Substitutions in an antibody Fv against an archaeal peptidase-domain protein

Target sequence: MRFFGNSMFPTLKSGKPVKIIPIRHCTYKDVKVGDIVSYWSSGFNRDGKPRFWHKANVVHRIIGKTPTCALIKGDNREYVEKVFYNKINGKILL

Starting Fv: VH: QVQLQQSGPRLVRPSQTLSLTCAISGDTDPDAIASLSWIRQSPSRGLEWLGRTIYYGVSYNEYAVSVKSRITVNPDTSRNQFTLQLNSVTPEDTALYYCARREIDPDKPSKFYWGQGTLVTVSS VL: QSALTQPASVSGSPGQSITISCTGTSSNIGSYYAVTWYQQHPDKAPKVLLYYVSNRASGVSSRFSGSKSGNTASLTISGLQAEDQADYHCSSYDTSDEWVFGGGTKLTVL

Folding the sequences together gives this model.
């Protein structure tokens, strides 16, 4: 799998191959703060409007956890998303 | 209507810790992630972002490079407020300090709220 | 010295359009859509006008619009009104993981 974009710069560079471990049925216990994960995101487009595309699979870092969702942020982005654990589908190996 | 009310000392001596509090009142959006920031303004340097705490049940902090060794921003959810601590102040920390809240929700435009400002003088 | 460069002042007459520039580098405006514009009246806190380059904050008039090209962001105010007379600031996220600001622009409405 190749990562595209600058949202994880300098941790991940655009076009770099990344190794991903699939996660089925992700729960609170399957991930930890600091993990880089792939997940379905409603995120923001370039204009800051919500993205409604169901295929927006995004790679960002877990910066916090609640019992029901992870707080996730790109290393090189200012905004934070709430992501329910069942939307997380992979973990990135560095 | 959300309001931010600042409190704290107006005069702090060099080498001491500057502590400010920002109290939040009104109907905040419980589903939004809160970005709670401190920003200061001086004639010589203009506006400067100092840091923030991102809060939604748990917190995550980011700090400006110039102050990261001296700064702490903490949420205090039990009192519906957040605080700034800036250690080892010098006269160059004299400024008008603002707290700000941004409500972040992917389904809505962000809402922005600012405190009234607190002029802090660092002097002997 | 501000990280982003803004003109010190701009003026216009009621009903005209004006543009305020904010020029950074590839480490900030050139790399990020996290660009914010603020309006500040005398003795008041700043107010966010636009975020993510062109998104209007809640309650902000459509007379305010924003764009960026390369390392320069622009705020355009159409149909100038007397109450638009204020200081205008820009900010951008930077590769140092912080927000950087312009020096501010004083808009005078003649």
């Amino acid at each position: 799998m190749r990562f595209f974009g600058n949202s994880m710069f300098p941790t991940l560079k655009s076009g770099k191959p990344v190794k991903i471990i699939p996660i089925r049925h992700c729960t609170y216990k399957d991930v930890k703060v600091g993990d880089i994960v792939s997940y379905w995101s409603s995120g923001f487009n370039r204009d800051g409007k919500p993205r409604f595309w169901h295929k927006a699979n995004v790679v960002h870092r877990i910066i916090g956890k609640t019992p029901t969702c992870a707080l996730i942020k790109g290393d090189n982005r200012e905004y934070v998303e709430k992501v329910f654990y069942n939307k997380i589908n992979g973990k990135i190996l560095l | 209507q959300v309001q931010l009310q600042q409190s704290g000392p107006r005069l702090v001596r060099p080498s001491q810790t500057l502590s400010l509090t920002c109290a939040i009142s009104g109907d905040t959006d419980p589903d939004a992630i809160a970005s709670l920031s401190w920003i200061r303004q001086s004639p010589s340097r203009g506006l400067e972002w100092l840091g923030r705490t991102i809060y939604y049940g748990v917190s995550y902090n980011e700090y400006a490079v110039s102050v990261k060794s001296r700064i702490t921003v903490n949420p205090d959810t039990s009192r519906n407020q957040f605080t700034l601590q800036l250690n080892s102040v010098t006269p160059e920390d004299t400024a008008l300090y603002y707290c700000a809240r941004r409500e972040i929700d992917p389904d809505k435009p962000s809402k922005f709220y600012w405190g009234q400002g607190t002029l802090v003088t660092v002097s002997s | 010295q501000s990280a982003l460069t803004q003109p010190a002042s701009v003026s216009g007459s009621p009903g005209q359009s004006i543009t305020i520039s904010c020029t950074g580098t590839s480490s900030n405006i050139g790399s990020y859509y996290a660009v914010t514009w603020y309006q500040q009246h005398p003795d008041k806190a700043p107010k966010v006008l636009l975020y993510y380059v062109s998104n209007r904050a809640s309650g902000v008039s459509s007379r305010f619009s924003g764009s960026k090209s390369g390392n320069t962001a622009s705020l355009t105010i159409s149909g100038l009104q007397a109450e638009d007379q204020a200081d205008y600031h820009c900010s951008s996220y930077d590769t140092s993981d912080e927000w950087v600001f312009g020096g501010g622009t004083k808009l005078t409405v003649l």

The target was an archaeal Peptidase S24/S26A/S26B/S26C domain-containing protein, possibly a single domain of it. All structures and binding effects described here were computed rather than measured. Residues are numbered sequentially along each chain, not by an antibody scheme.

The site combined strands and loops. Heavy-chain CDR-H1 and CDR-H2 covered target I63 to K65, L71 and V80 to K82, while CDR-H3 reached target F44. The light chain met the target loops around R46 and N76, and both chains converged on target E78. Each design was made from the running best, initially the starting Fv.

1. Heavy-chain I54E replaced a CDR-H2 isoleucine that rested against target V80. Relative to the running best, its predicted effect was to reduce binding sharply. No reliable bound arrangement emerged, probably because a carboxylate is costly to bury against a nonpolar side chain.

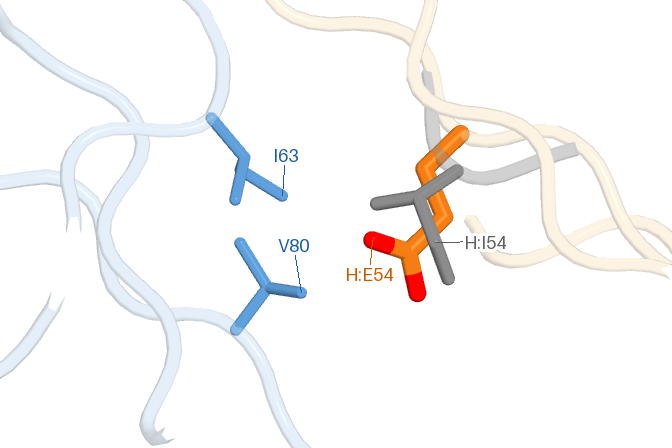
Heavy-chain I54E overlaid on the earlier pose near target I63 and V80, with the old side chain gray, the new one orange and target residues blue. The close-ups each come from a single predicted structure, whose polar contacts are dashed; the text follows the consensus of the predictions, so the two can differ.

2. Heavy-chain V58I+Y60H changed two CDR-H2 residues: the valine lay against target G64, K65 and L71, and the tyrosine against target I63. The computed binding verdict was strongly unfavorable. The Fv could not be placed with confidence. Isoleucine may have crowded the strand, or histidine may have covered target I63 poorly.

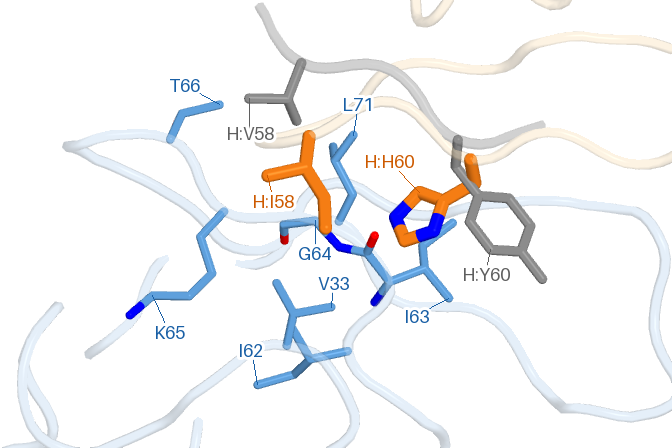
Heavy-chain V58I+Y60H overlaid on the earlier pose near target I63, G64, K65 and L71.

3. Light-chain Y32N+D94T replaced a CDR-L1 tyrosine that touched and hydrogen-bonded to target N76, and a CDR-L3 aspartate with no steady contact. The design was classified as strongly affinity-enhancing in prediction and became the running best. Both new residues only grazed the target, but light-chain Y93 gained a hydrogen bond to target K73, and light-chain T95 settled against target N76. The pair may have helped CDR-L3 seat itself, though neither substitution was tested alone.

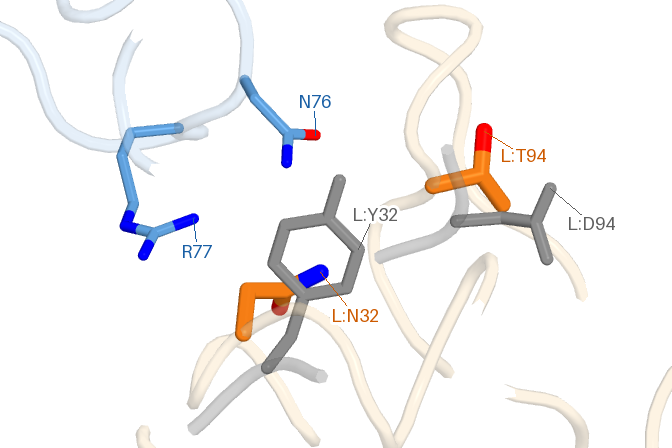
Light-chain Y32N+D94T with target N76 and R77.

4. Heavy-chain K108R + light-chain N55S changed a CDR-H3 lysine without a steady partner and a CDR-L2 asparagine that brushed target D47. This sequence was predicted to bind with about unchanged tightness and was not kept. The arginine found no partner and the serine only skimmed target K49, consistent with mild changes at the interface's edge.

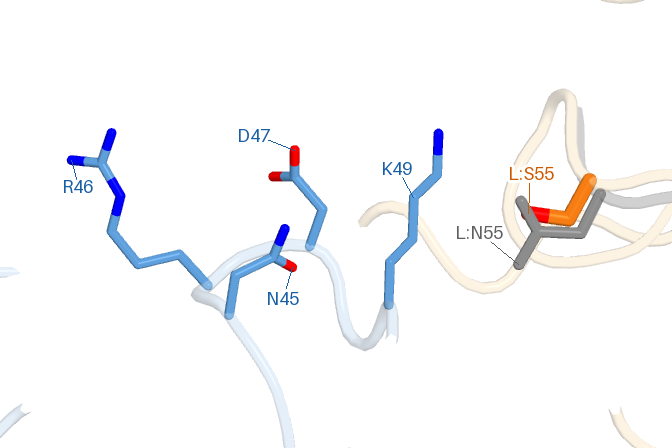
Light-chain N55S with target N45, R46, D47 and K49.

5. Heavy-chain Y60V + light-chain Y51E replaced the tyrosine on target I63 and a framework tyrosine with no lasting target contact. This form was modelled to grip far less tightly, and its position on the target was uncertain. Valine may have been too short to cover target I63, or the new framework charge may have disturbed nearby binding loops.

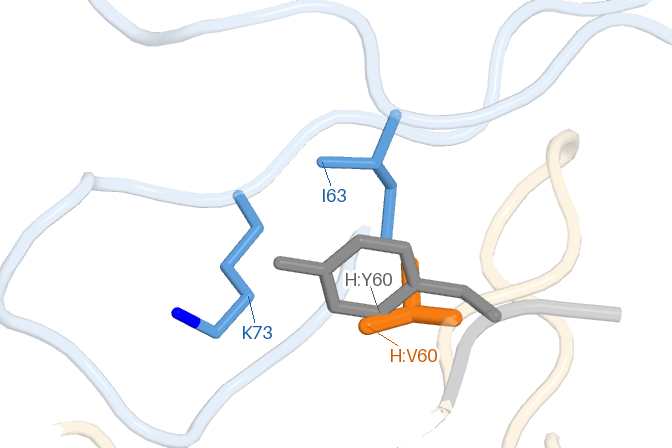
Heavy-chain Y60V overlaid on the earlier pose near target I63 and K73.

6. Heavy-chain I33Y + light-chain T95S altered a CDR-H1 isoleucine nestled against target V80, E81 and K82, and the threonine on target N76. What the variant did to predicted binding was reduce it greatly. No dependable complex resulted. Tyrosine was plausibly too bulky, although losing the threonine's methyl group could also have mattered.

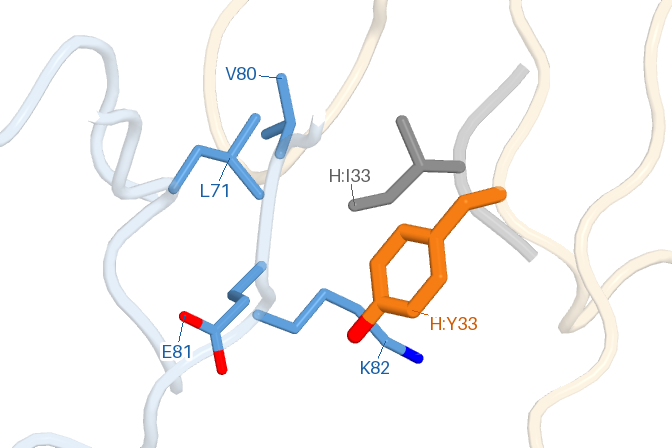
Heavy-chain I33Y overlaid on the earlier pose near target L71, V80, E81 and K82.

7. Heavy-chain R52S+D107Y replaced a CDR-H2 arginine that held target E78 by a salt bridge and a hydrogen bond to its backbone, and a CDR-H3 aspartate without steady contact. The predicted verdict was strongly unfavorable, with the binding geometry unresolved. Serine lacks arginine's reach and charge, a likely cost that could not be separated from the second substitution.

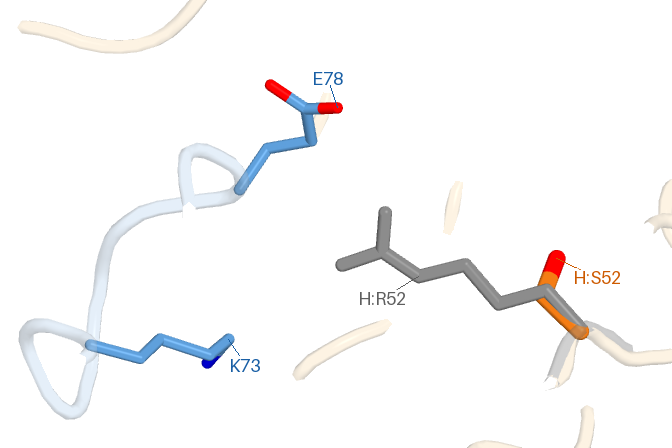
Heavy-chain R52S overlaid on the earlier pose near target K73 and E78.

8. Heavy-chain R52K+Y60V changed the residues contacting target E78 and I63, respectively. Its computed classification was strongly affinity-reducing, and no trustworthy pose was found. Lysine kept the charge but perhaps not the hydrogen-bonding geometry. However, heavy-chain Y60V also appeared in design 5 and might explain both losses.

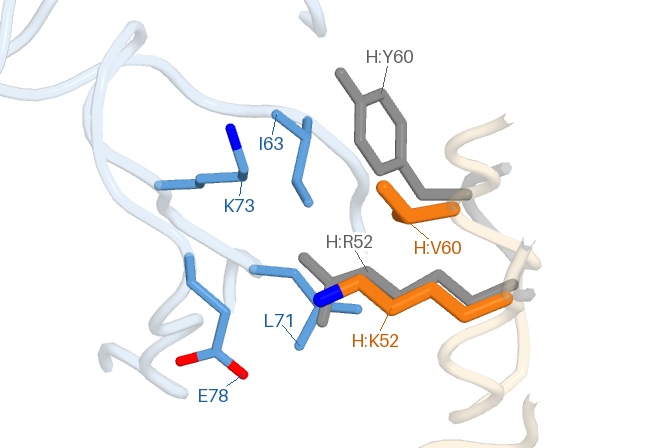
Heavy-chain R52K+Y60V overlaid on the earlier pose near target I63, L71, K73 and E78.

9. Heavy-chain P109N + light-chain Y93H replaced a CDR-H3 proline with no steady contact and the CDR-L3 tyrosine that hydrogen-bonded to target K73 while lying against target R77 and E78. The sequence was predicted to bind much more loosely. Its contacts could not be assigned. Histidine may have fallen short of target K73, or removing proline may have loosened CDR-H3.

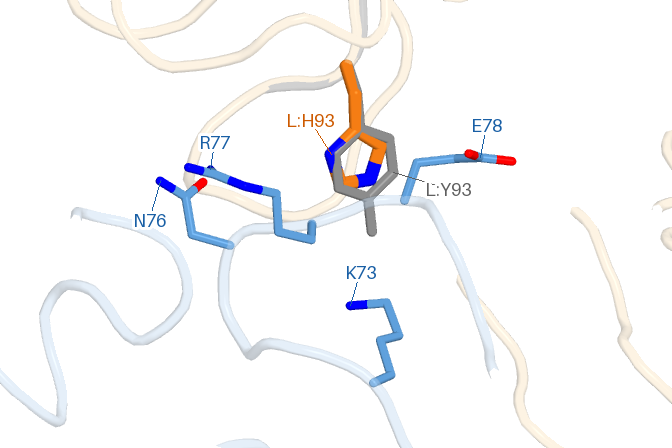
Light-chain Y93H overlaid on the earlier pose near target K73, N76, R77 and E78.

10. Heavy-chain R52T + light-chain Y93Q changed two residues touching target E78, the tyrosine also engaging target K73 and R77. This form was expected to grip far less tightly. No convincing arrangement appeared, possibly because both chains lost their hold on the same target loop.

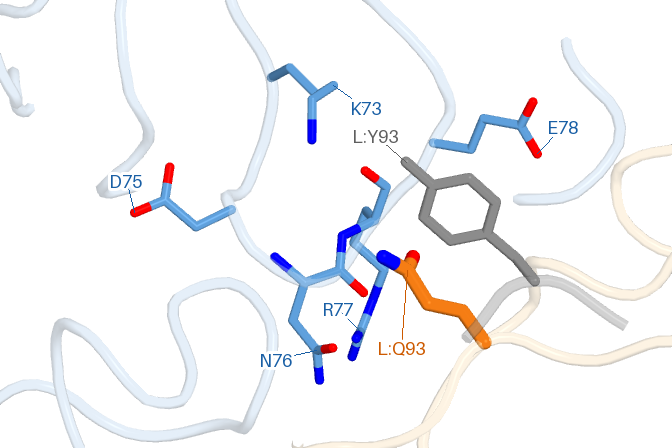
Light-chain Y93Q with target K73 and D75 to E78.

11. Light-chain D97N neutralized a CDR-L3 aspartate that formed a salt bridge with target K73 in the running best. Its predicted effect was to improve binding, and it was carried forward. The asparagine hydrogen-bonded to the backbone of target D75. Light-chain S31 gained a backbone hydrogen bond with target N6, while light-chain T95 left target N76. An amide can donate hydrogen bonds and avoids repelling nearby acids, which may have outweighed the lost salt bridge.

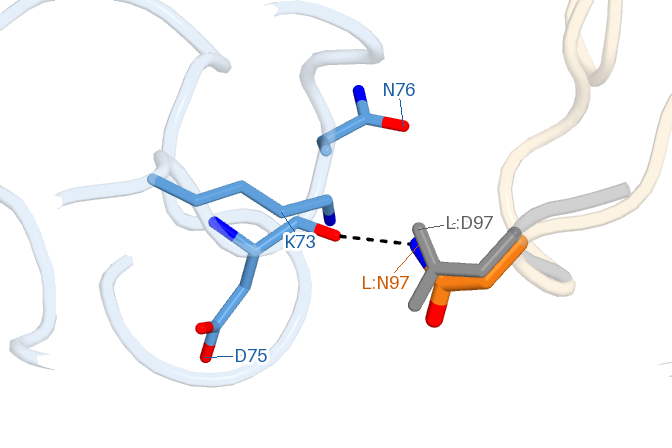
Light-chain D97N with target K73, D75 and N76.

12. Light-chain S31P+Y93R replaced the CDR-L1 serine bonded to target N6 and the tyrosine contacting target K73, R77 and E78. The modelled verdict was unfavorable. Proline made no steady contact, and arginine still touched target E78 but brought positive charge close to target K73. Repulsion and lost hydrogen bonds were both plausible causes.

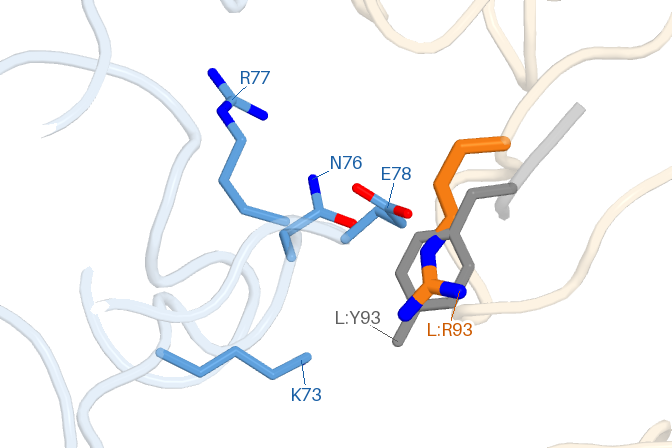
Light-chain Y93R with target K73, N76, R77 and E78.

13. Heavy-chain R102L replaced a CDR-H3 arginine salt-bridged to target E78. Its predicted classification was affinity-neutral, so the running best stood. Leucine had no stable target contact, while light-chain Y52 picked up target G48. The bridge apparently contributed little overall, perhaps because heavy-chain R52 already paired with that glutamate.

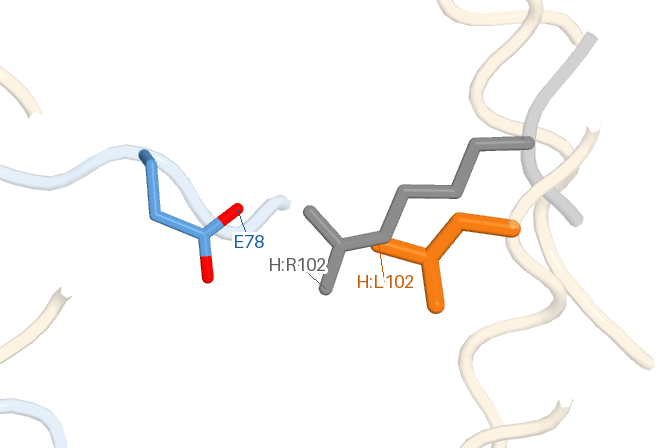
Heavy-chain R102L with target E78.

14. Light-chain Y93A changed only the tyrosine that met target K73, R77 and E78. The sequence was computed to bind more loosely. Alanine retained just the target E78 contact, although light-chain N97 gained a hydrogen bond to target K73. This isolated a contribution from the tyrosine, probably through its ring and hydroxyl. The loss was milder than in designs 9 and 10, where the partner substitutions or the different replacements may have added costs.

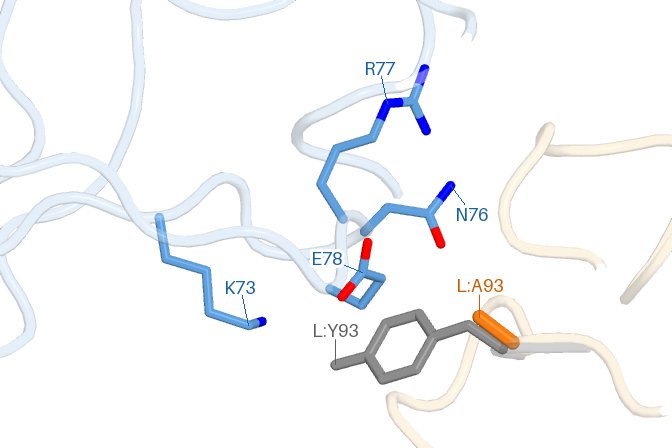
Light-chain Y93A with target K73, N76, R77 and E78.

15. Light-chain Y33K+W99H replaced a CDR-L1 tyrosine, by then resting on target D47, and a CDR-L3 tryptophan against target E78. This form was predicted to grip about as tightly and was not retained. Lysine made no lasting contact, while histidine stayed against target E78, suggesting that the tyrosine was dispensable and a smaller ring could stand in for tryptophan.

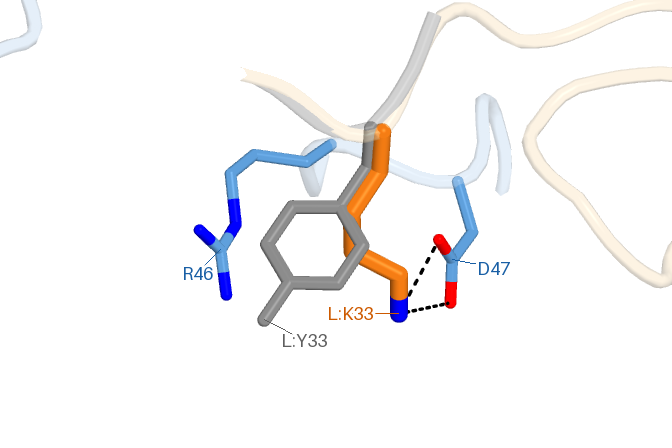
Light-chain Y33K with target R46 and D47.

16. Heavy-chain P106K + light-chain Y33D replaced a CDR-H3 proline against target G43 and F44, and the tyrosine on target D47. What this variant did to predicted binding was improve it, making it the running best. The lysine hydrogen-bonded to target S41, formed backbone-to-backbone hydrogen bonds with target R46, D47 and V80, and lay against target R46, Y79 and E81. The aspartate formed a salt bridge with target R46. Elsewhere, heavy-chain D31 gained a salt bridge with target K82, and heavy-chain I54 reached target I63. In exchange, heavy-chain R52 lost its bond to the target E78 backbone and approached the like charge of target K73, heavy-chain I33 left target E81, and light-chain S31 lost its bond to target N6. Replacing proline frees a backbone NH and may have let CDR-H3 refit, while aspartate complemented the arginine, but their shares remained unknown.

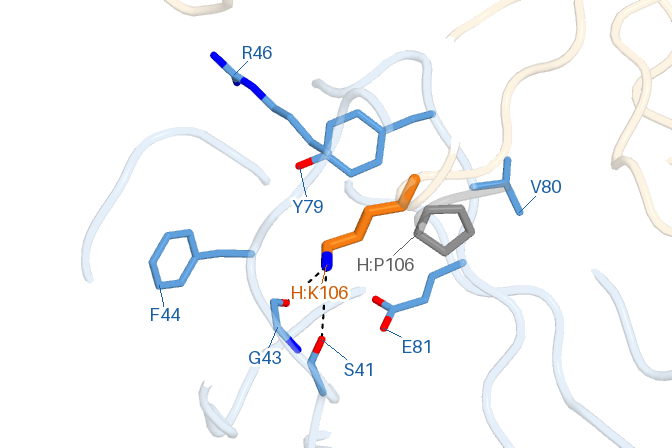
Heavy-chain P106K with target S41, F44, R46, Y79, V80 and E81.

Design 16 was the overall best, combining heavy-chain P106K with light-chain Y32N+Y33D+D94T+D97N. It was predicted to bind far better than the start, with a confidently modelled interface.

Final Fv: VH: QVQLQQSGPRLVRPSQTLSLTCAISGDTDPDAIASLSWIRQSPSRGLEWLGRTIYYGVSYNEYAVSVKSRITVNPDTSRNQFTLQLNSVTPEDTALYYCARREIDKDKPSKFYWGQGTLVTVSS VL: QSALTQPASVSGSPGQSITISCTGTSSNIGSNDAVTWYQQHPDKAPKVLLYYVSNRASGVSSRFSGSKSGNTASLTISGLQAEDQADYHCSSYTTSNEWVFGGGTKLTVL

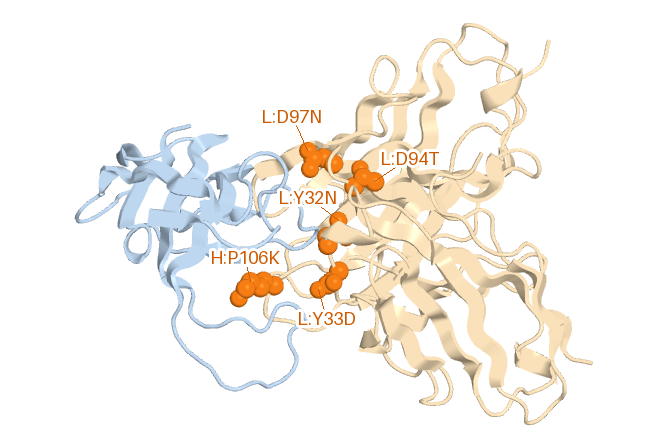
The whole final complex, with the target pale blue, the binder pale orange and side chains that differ from the start as orange spheres.

On the target's strands and neighboring V80, the predictions favored keeping compact hydrophobic residues at heavy-chain I33, I54 and V58 and an aromatic at heavy-chain Y60, though only position 54 was changed alone. Around target K73 to E78, they favored tyrosine at light-chain 93, a neutral amide at light-chain 97, and the small polar pair of light-chain N32 and T94. Near target R46, they favored lysine at heavy-chain 106, bonding through its backbone, together with an acid at light-chain 33. Heavy-chain R102 and light-chain W99 appeared more tolerant.

The predictions disfavored an acid against target V80 and loss of the light-chain Y93 ring. Paired substitutions also suggested avoiding extra bulk at heavy-chain 33, positive charge at light-chain 93 and replacement of heavy-chain R52, although that arginine no longer paired with target E78 in the final model.